# Editing a minibinder against a Phage-Barnase-EndoU-ColicinE5/D-RelE like nuclease

A leucine on a target loop was the most distinctive residue of this site, with side chains from neighbouring binder helices gathered around it. The target was a Phage-Barnase-EndoU-ColicinE5/D-RelE like nuclease 3 domain-containing protein, and its partner a 94-residue minibinder. All structures and binding effects described here were computed, and none was measured.

Target sequence: MEFATVAKPGAISKVTGVDVRGFRHAVSNQSISHTLKRHGNPKVEAPRGQIAVTPKDFEKLPQIVRLGTVHAPEPHKSLLPRFVIKAEIDGIGYHYVGDVKAGKRRLDMVSLRMKKGSW

Starting binder: SILERIRELLGLDDPQDQRAVLRNIGRFLREVQRNGGDEAAARAAVADFVEDSADPDSNRELLEFAVERALSEGFDAVFRRIEADEEALARLEQ

Co-folded model of the target and the binder:
């Protein structure tokens, strides 16, 4: 499901090495399910200083990719070009990971994490 | 081949995407080699790599295939094949 046109193509292009002007941000059921399995349990997230992600939190995706700042990911853990967006909305910090699919002109969400304050 | 498995498991048909994946598999295999290049290092590296994947089953299967090839045929042989495939794909991108 595509949910936004890329808001910061220059910044994403710089960290990924791919010209992403006009690309569409998208999220899949698989990436939502993965995020909820990994980051949706408050008993697991609270000891990490993080907030468990819920299905409702994905309603913030358009705001996250529009308002957040673009960062490079850690190396060695991505099969496709990858970027990170960090946003703070209403006191909640979001850490959004995306991959580039150049052939589909798409920026796919990989995962989302949340905590109080900034990442 | 690793390239055929990329197309099959990830559904990628654009040479740019295929080449990016090959490049990252190469980096992954170099890290495994650096950490001992044995089955235990490979299993740990695969588990760690797929932890943040939105499609962990496909990525796991692909990386396990690549590791199995490297353990059986030697890491250097697999690196040479990856480099040849990357060069061929780069020509298709033009």
């Amino acid at each position: 499901m595509e949910f936004a046109t890329v808001a910061k193509p220059g910044a994403i292009s710089k960290v990924t090495g791919v010209d992403v002007r006009g690309f569409r941000h998208a999220v899949s059921n698989q990436s939502i399910s993965h995020t909820l399995k990994r980051h949706g349990n408050p008993k697991v997230e609270a000891p990490r200083g993080q907030i468990a992600v819920t299905p409702k939190d994905f309603e913030k995706l358009p705001q996250i990719v529009r308002l957040g700042t673009v960062h490079a990911p850690e190396p060695h853990k991505s099969l496709l070009p990858r970027f990170v967006i960090k946003a703070e909305i209403d006191g909640i910090g979001y850490h959004y990971v995306g991959d580039v699919k150049a052939g589909k002109r798409r920026l796919d969400m990989v995962s989302l994490r949340m905590k109080k304050g900034s990442w | 081949s690793i390239l055929e498995r990329i197309r099959e498991l990830l559904g990628l048909d654009d040479p740019q995407d295929q080449r990016a994946v090959l490049r990252n598999i190469g980096r992954f295999l170099r890290e495994v080699q650096r950490n001992g290049g044995d089955e235990a290092a490979a299993r740990a590296a695969v588990a760690d790599f797929v932890e943040d994947s939105a499609d962990p089953d496909s990525n796991r299967e692909l990386l396990e295939f690549a590791v199995e090839r490297a353990l059986s045929e030697g890491f250097d042989a697999v690196f040479r094949r990856i480099e040849a495939d990357e060069e061929a794909l780069a020509r298709l991108e033009q």

That leucine, Leu79, lay against the binder's Val21, Asn24 and Phe49. Binder Asp17 hydrogen-bonded to the target backbone at Ala102 and Gly103, and binder Asp48 formed a salt bridge with target Lys77. The end of binder helix 3 and the following loop met a target helix bearing Ser31, His34 and Arg38.

## Round 1

Threonine in place of the binder's Ser53 was predicted to be helpful. The backbone hydrogen bond of this loop residue moved from target His34 to His39, and binder Asp14 gained a salt bridge with target Lys104. Branched threonine may have favored a different loop shape, though some contacts were also lost. This variant became the current lead.

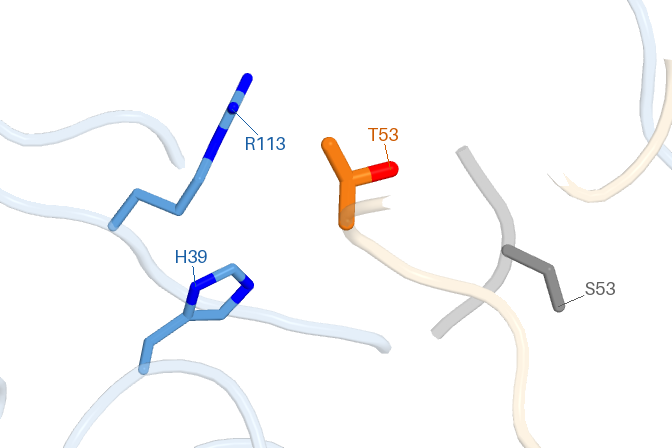
Threonine in place of Ser53 near target His39 and Arg113, with the old binder laid onto the new pose (old side chain gray, new one orange, target residues blue). In every panel, a dashed line is a polar contact in that particular model; the text goes by what most predictions agree on, which may be fewer bonds.

## Round 2

With arginine in place of Leu62 in binder helix 4, the modelled interaction got much weaker. The leucine had only grazed target Leu79; arginine packed against it, but binder Asp55 and Asp57 lost their bonds to target Arg38. A positive charge beside a hydrophobic residue, on an already basic surface, was probably a poor trade.

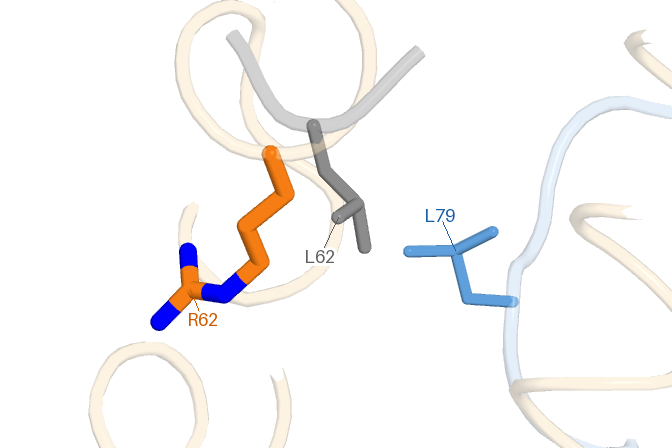
Arginine in place of Leu62, beside target Leu79.

## Round 3

A binder with serine in place of Thr53 and asparagine in place of Asp85 was predicted to bind worse. Residue 53 lost its hydrogen bond to target His39, while residue 85, in helix 5, had no lasting contact in either form. The pose shifted, and binder Asp13 and Asp14 lost their salt bridges to target Lys104, a plausible cost that could not be assigned to either edit alone.

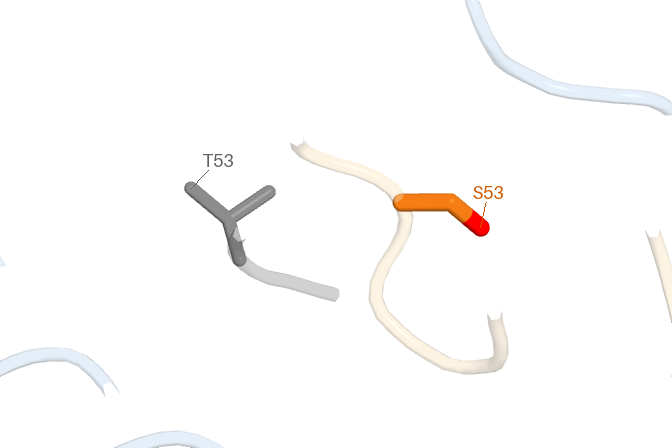
Serine in place of Thr53, with the old binder laid onto the new pose and no target residue close enough to draw.

## Round 4

Glutamate in place of Ala40 in binder helix 3 was predicted to be neutral. Neither side chain engaged the target steadily, so the added charge presumably found no partner. The current lead kept its alanine.

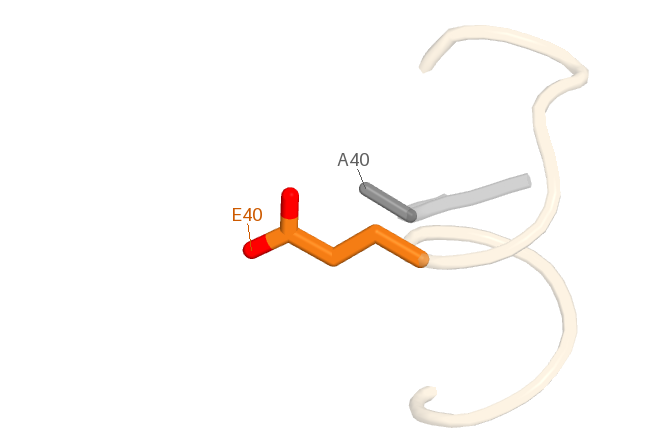
Glutamate in place of Ala40, with no target residue within drawing distance.

## Round 5

Alanine in place of Gly26, together with phenylalanine in place of Leu71, made the modelled interaction stronger. These positions, in binder helices 2 and 4, had no stable target contact before or after. The pose nevertheless shifted: binder Asp17, Ala20 and Glu51 gained packing against target Ala102, Pro81 and Arg38, respectively, while the salt bridges to target Lys104 disappeared.

Alanine favors a helix more than glycine does, and phenylalanine may have altered the internal packing, so either could have acted through the binder's shape. Both were carried into the current lead, alongside Thr53.

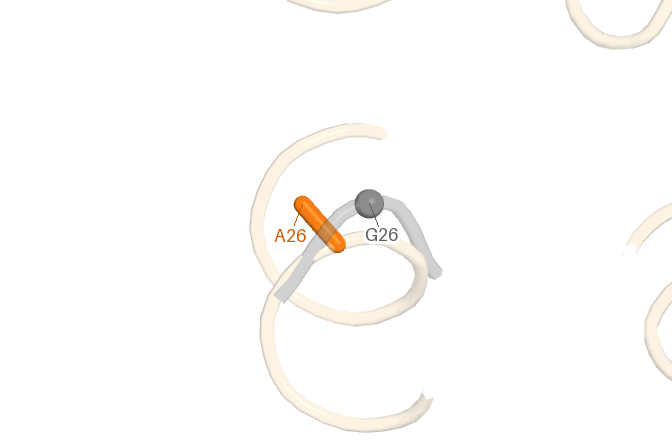
Alanine in place of Gly26, with no target residue near enough to show.

## Round 6

Phenylalanine in place of the binder's Arg27 and alanine in place of its Leu63 were together predicted to be strongly deleterious. In helix 2, residue 27 traded a hydrogen bond to target His76 for packing against it. In helix 4, alanine fell short of target Leu79, which the leucine had touched. Either loss could have been responsible.

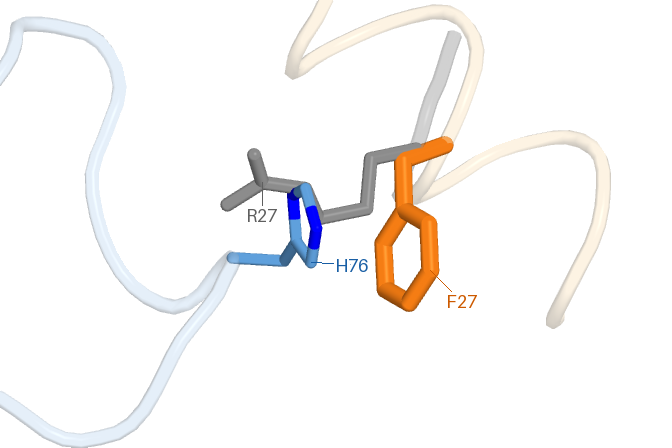
Phenylalanine in place of Arg27, next to target His76.

## Round 7

Proline in place of Asp17 in binder helix 2 was predicted to be very harmful. The aspartate had rested against target Lys101 and Ala102 and hydrogen-bonded to the backbone of Ala102 and Gly103. The variant could not be placed reliably, so its contacts were unknown. Proline lacks the carboxylate for those bonds and may also have distorted the helix.

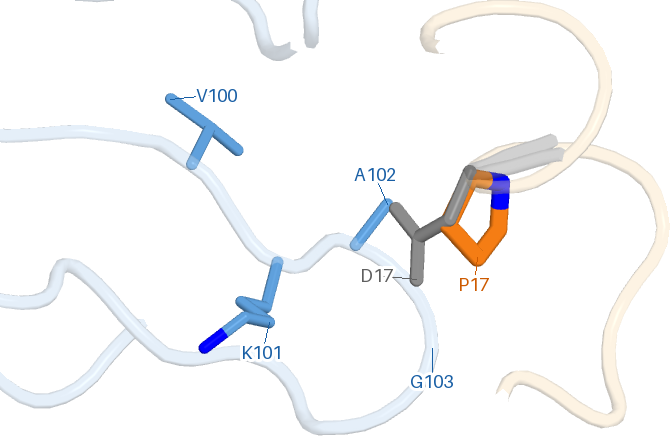
Proline in place of Asp17, laid onto the earlier pose beside target Val100, Lys101, Ala102 and Gly103.

## Round 8

With tyrosine in place of Val21 in helix 2, the binder was predicted to bind worse. Tyrosine kept valine's packing against target Leu79 and Leu80 and added a main-chain hydrogen bond to Leu79. Farther away, contacts were reshuffled: binder Asp52 gained a salt bridge to target Arg38, but it and Thr53 lost their hydrogen bonds to target His34. The larger ring may have been accommodated at the loop's expense.

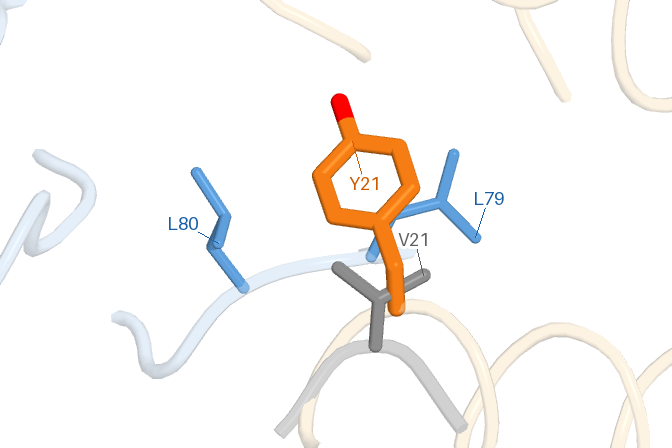
Tyrosine in place of Val21, with target Leu79 and Leu80.

## Round 9

Methionine in place of the binder's Val21 and tryptophan in place of its Glu51 left the modelled interaction far weaker. Valine had contacted target Leu79 and Leu80, and glutamate, in helix 3, had both packed against and paired with target Arg38. No trustworthy pose emerged, so the contacts could not say which edit mattered.

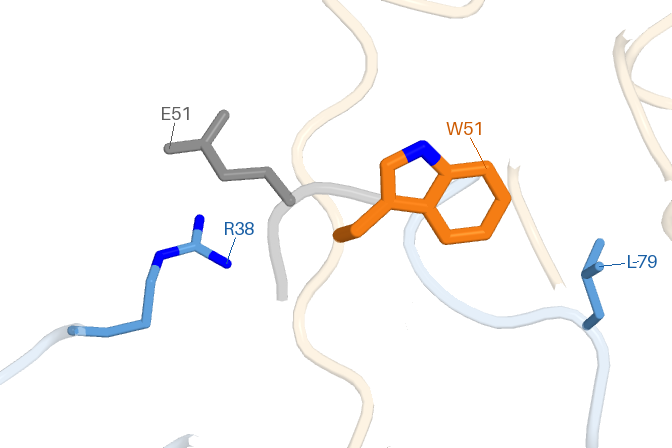
Tryptophan in place of Glu51, with target Arg38 and Leu79.

## Round 10

Tryptophan in place of the binder's Glu51, now alone, was predicted to be highly deleterious. The ring lay against target Lys77, Ser78 and Leu79, and the backbone hydrogen-bonded to target Arg38, but the salt bridge was gone and binder Leu63 lost touch with Leu79. Aromatic packing apparently could not replace these. This edit was enough for a large loss without the methionine of round 9.

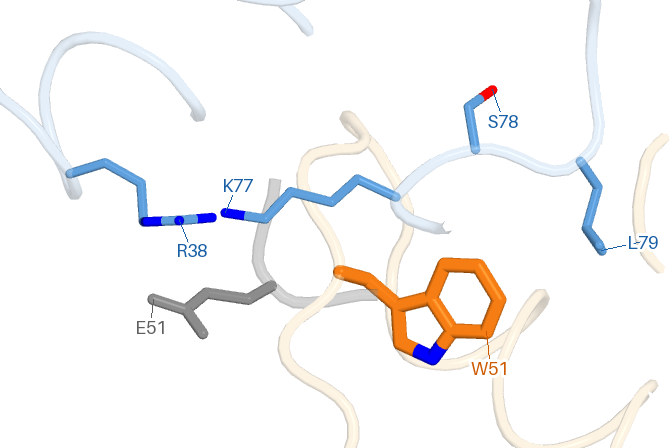
Tryptophan in place of Glu51, among target Arg38, Lys77, Ser78 and Leu79.

## Round 11

With lysine in place of Asp48 and isoleucine in place of Glu51, the binder was predicted to bind much worse. Helix 3 lost its salt bridges to target Lys77 and Arg38, although isoleucine still packed against the arginine. Removing acids and adding a base opposite these positive residues probably spoiled the charge match.

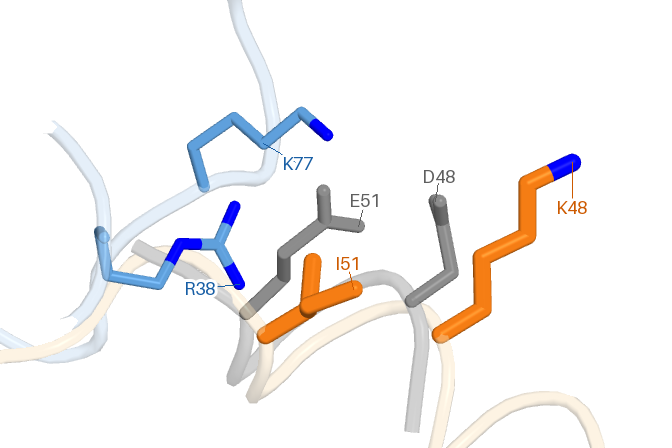
Isoleucine in place of Glu51 and lysine in place of Asp48, with target Arg38 and Lys77.

## Round 12

Arginine in place of the binder's Glu51 made the modelled interaction much weaker. Packing against target Arg38 survived, but a positive charge now sat close to both Arg38 and Lys77, making repulsion the likely cause. Binder Asp52 picked up a salt bridge to Arg38 while losing hydrogen bonds to target His34 and Arg82.

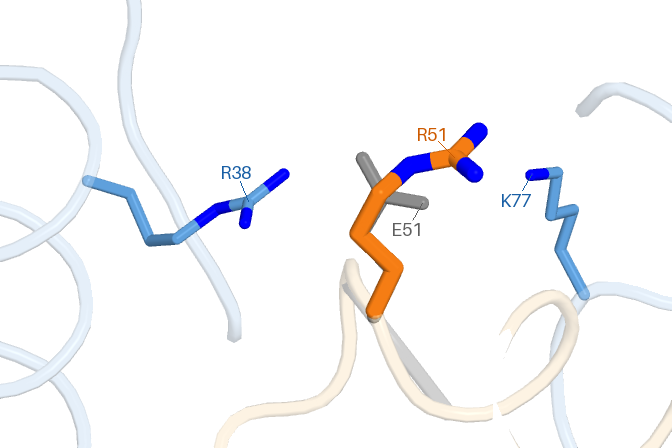
Arginine in place of Glu51, near target Arg38 and Lys77.

## Round 13

Aspartate in place of the binder's Glu51, paired with leucine in place of its Ala54, was predicted to be harmless, with no clear gain. Aspartate kept the salt bridge to target Arg38 but not the packing. In the loop, leucine gave up alanine's backbone hydrogen bond to target Gln30 and extended its packing from Ser31 to His34 and Val110. The edits could have been individually neutral or have cancelled out; neither was kept.

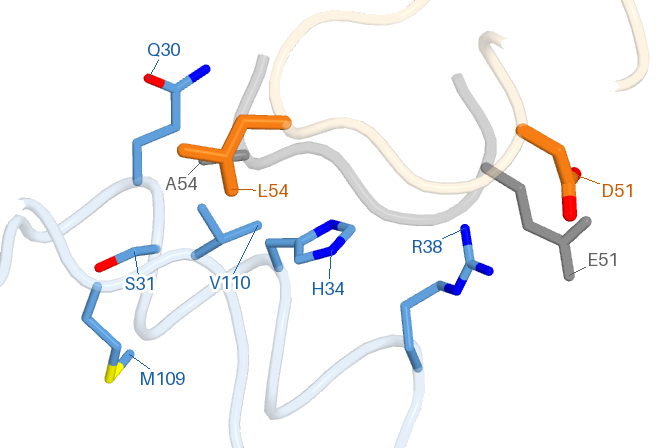
Leucine in place of Ala54 and aspartate in place of Glu51, with target Gln30, Ser31, His34, Arg38, Met109 and Val110.

## Round 14

The combination of alanine in place of the binder's Gln16 and glutamate in place of its Asp55 was predicted to be very harmful. Shortening residue 16 removed its contact with target Ala102, and the longer loop acid only brushed target Gln30, where aspartate had packed. Binder Asp52 and Leu63 also let go of target His34 and Leu79, respectively. Lost fit at either edited site may have contributed.

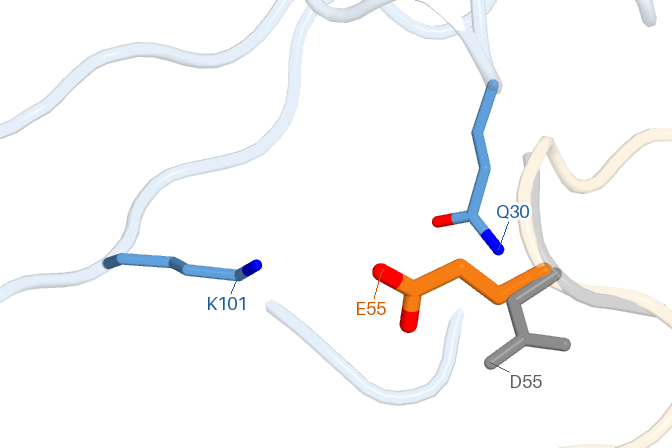
Glutamate in place of Asp55, near target Gln30 and Lys101.

## Round 15

A binder carrying arginine in place of Ala20 and alanine in place of Asn59 was predicted to bind far worse. Ala20, in helix 2, had sat against target Pro81, and Asn59, in helix 4, against target Leu79. The variant's placement was too uncertain to read, so crowding by arginine and lost packing at Leu79 both remained guesses.

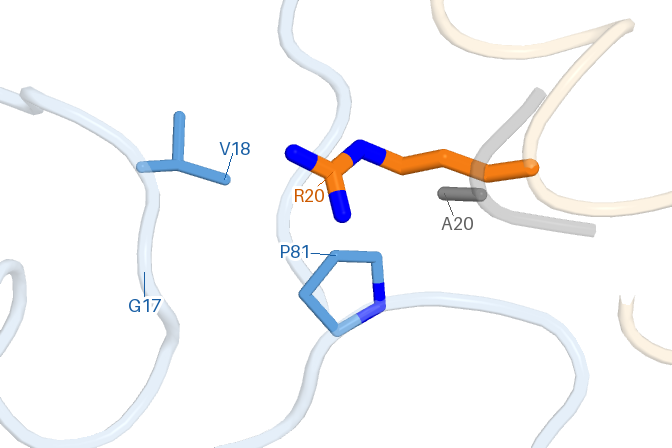
Arginine in place of Ala20, with target Gly17, Val18 and Pro81.

## Round 16

Aspartate in place of the binder's Glu51, by itself, was predicted to be strongly deleterious. Again the salt bridge to target Arg38 stayed and the packing went, and this time binder Asp52 lost its hydrogen bond to target His34. Charge alone seemed insufficient: of the residues tried here, only glutamate both paired with the arginine and packed against it.

Round 13 differed only by Leu54, which therefore appeared to have offset the shorter acid, perhaps through its broader packing.

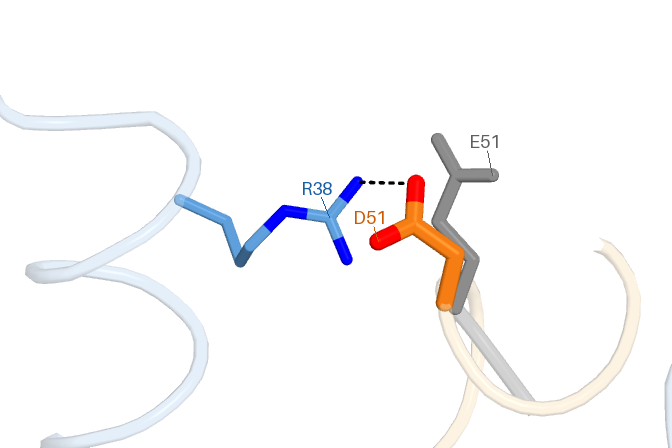
Aspartate in place of Glu51, beside target Arg38.

## Round 17

With glutamine in place of the binder's Asp48 and glutamate in place of its Thr53, the modelled interaction got weaker. Glutamine lost the salt bridge to target Lys77, while glutamate left target His34 for His39 and paired with the target's Arg48 and Arg113. The pose shifted, undoing the packing gained in round 5, and the new salt bridges apparently did not cover the losses.

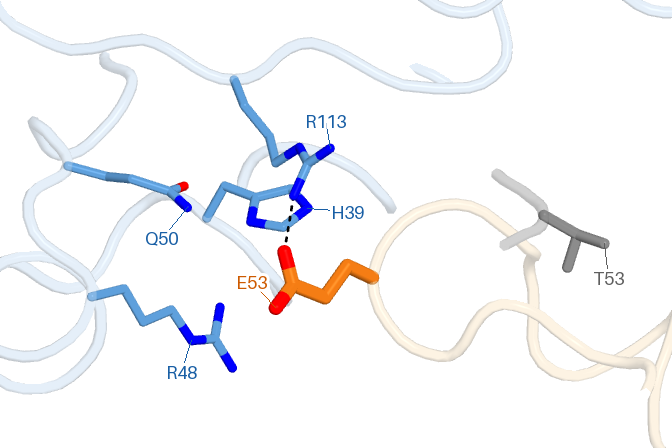
Glutamate in place of Thr53 near target His39, Arg48, Gln50 and Arg113, with the old binder laid onto the new pose.

## Round 18

Serine in place of the binder's Thr53 and asparagine in place of its Asp85, the pair from round 3, were predicted to be beneficial. Serine kept the backbone hydrogen bond that threonine was by then making to target His34, and residue 85 still had no steady partner. Binder Val21 and Asn24 gained hydrogen bonds to the target backbone at Leu79 and Ser78, respectively.

The local contacts did not explain the gain, but the background now included Ala26 and Phe71, whose altered pose may have changed what the pair could do. Both edits joined the current lead.

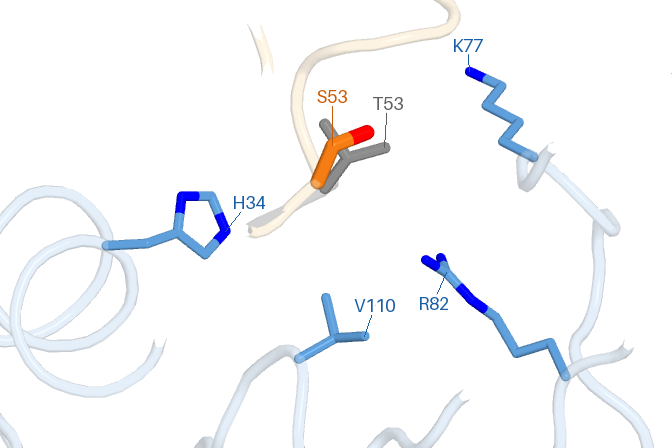
Serine in place of Thr53, with target His34, Lys77, Arg82 and Val110.

## Round 19

With leucine in place of Val21 and isoleucine in place of Phe49, the binder was predicted to bind much worse. Between them, the original residues had covered the target loop from Lys77 to Leu80. The variant gave no dependable pose, but since both replacements were hydrophobic, shape probably mattered at one position or both.

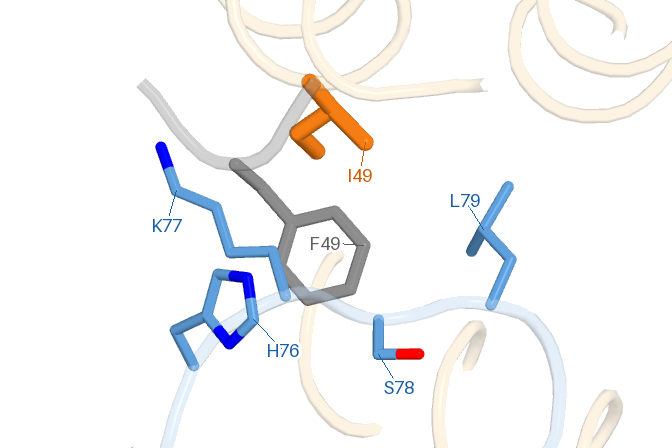
Isoleucine in place of Phe49, beside target His76, Lys77, Ser78 and Leu79.

## The final design

The best design was that of round 18, predicted to bind far better than the start and modelled with a confident interface. It carried alanine in place of Gly26, phenylalanine in place of Leu71 and asparagine in place of Asp85, with residue 53 back at serine. None of the altered side chains made steady target contact, so their effect was presumably indirect.

Final binder: SILERIRELLGLDDPQDQRAVLRNIARFLREVQRNGGDEAAARAAVADFVEDSADPDSNRELLEFAVERAFSEGFDAVFRRIEANEEALARLEQ

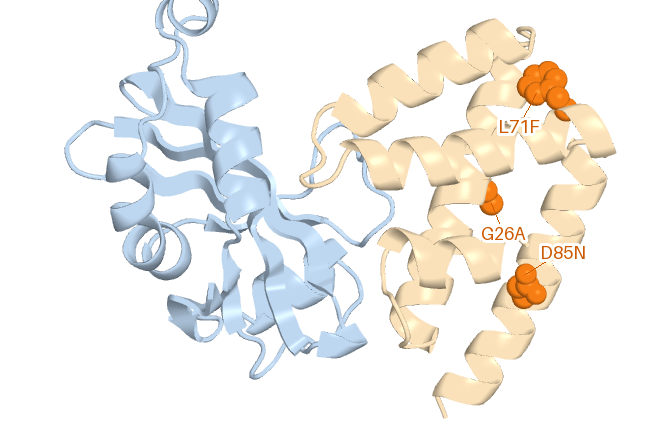
The whole final complex, with the target pale blue, the binder pale orange and side chains that differ from the start as orange spheres.

## What this target wants from a binder

The predictions favored a close fit around target Leu79, supplied by the binder's compact Val21, aromatic Phe49, Asn59 and Leu63, with Asn24 hydrogen-bonding to the target loop's backbone. Nearby, they favored small Ala20 against target Pro81, Gln16 against target Ala102, and the Asp17 carboxylate on the target backbone at Ala102 and Gly103. Several of these were edited only in pairs, and Asn24 never, so their individual importance remained uncertain.

Opposite the target's basic residues, the predictions favored binder acids: Asp48 for Lys77, Asp52 for Arg82 and, most clearly, Glu51 for Arg38, where both charge and length seemed to count. They went against added positive charge at this face, proline at binder position 17, and larger side chains at position 21, though only tyrosine was tested there alone. Overall, they favored keeping these interface side chains and adjusting the helices behind them.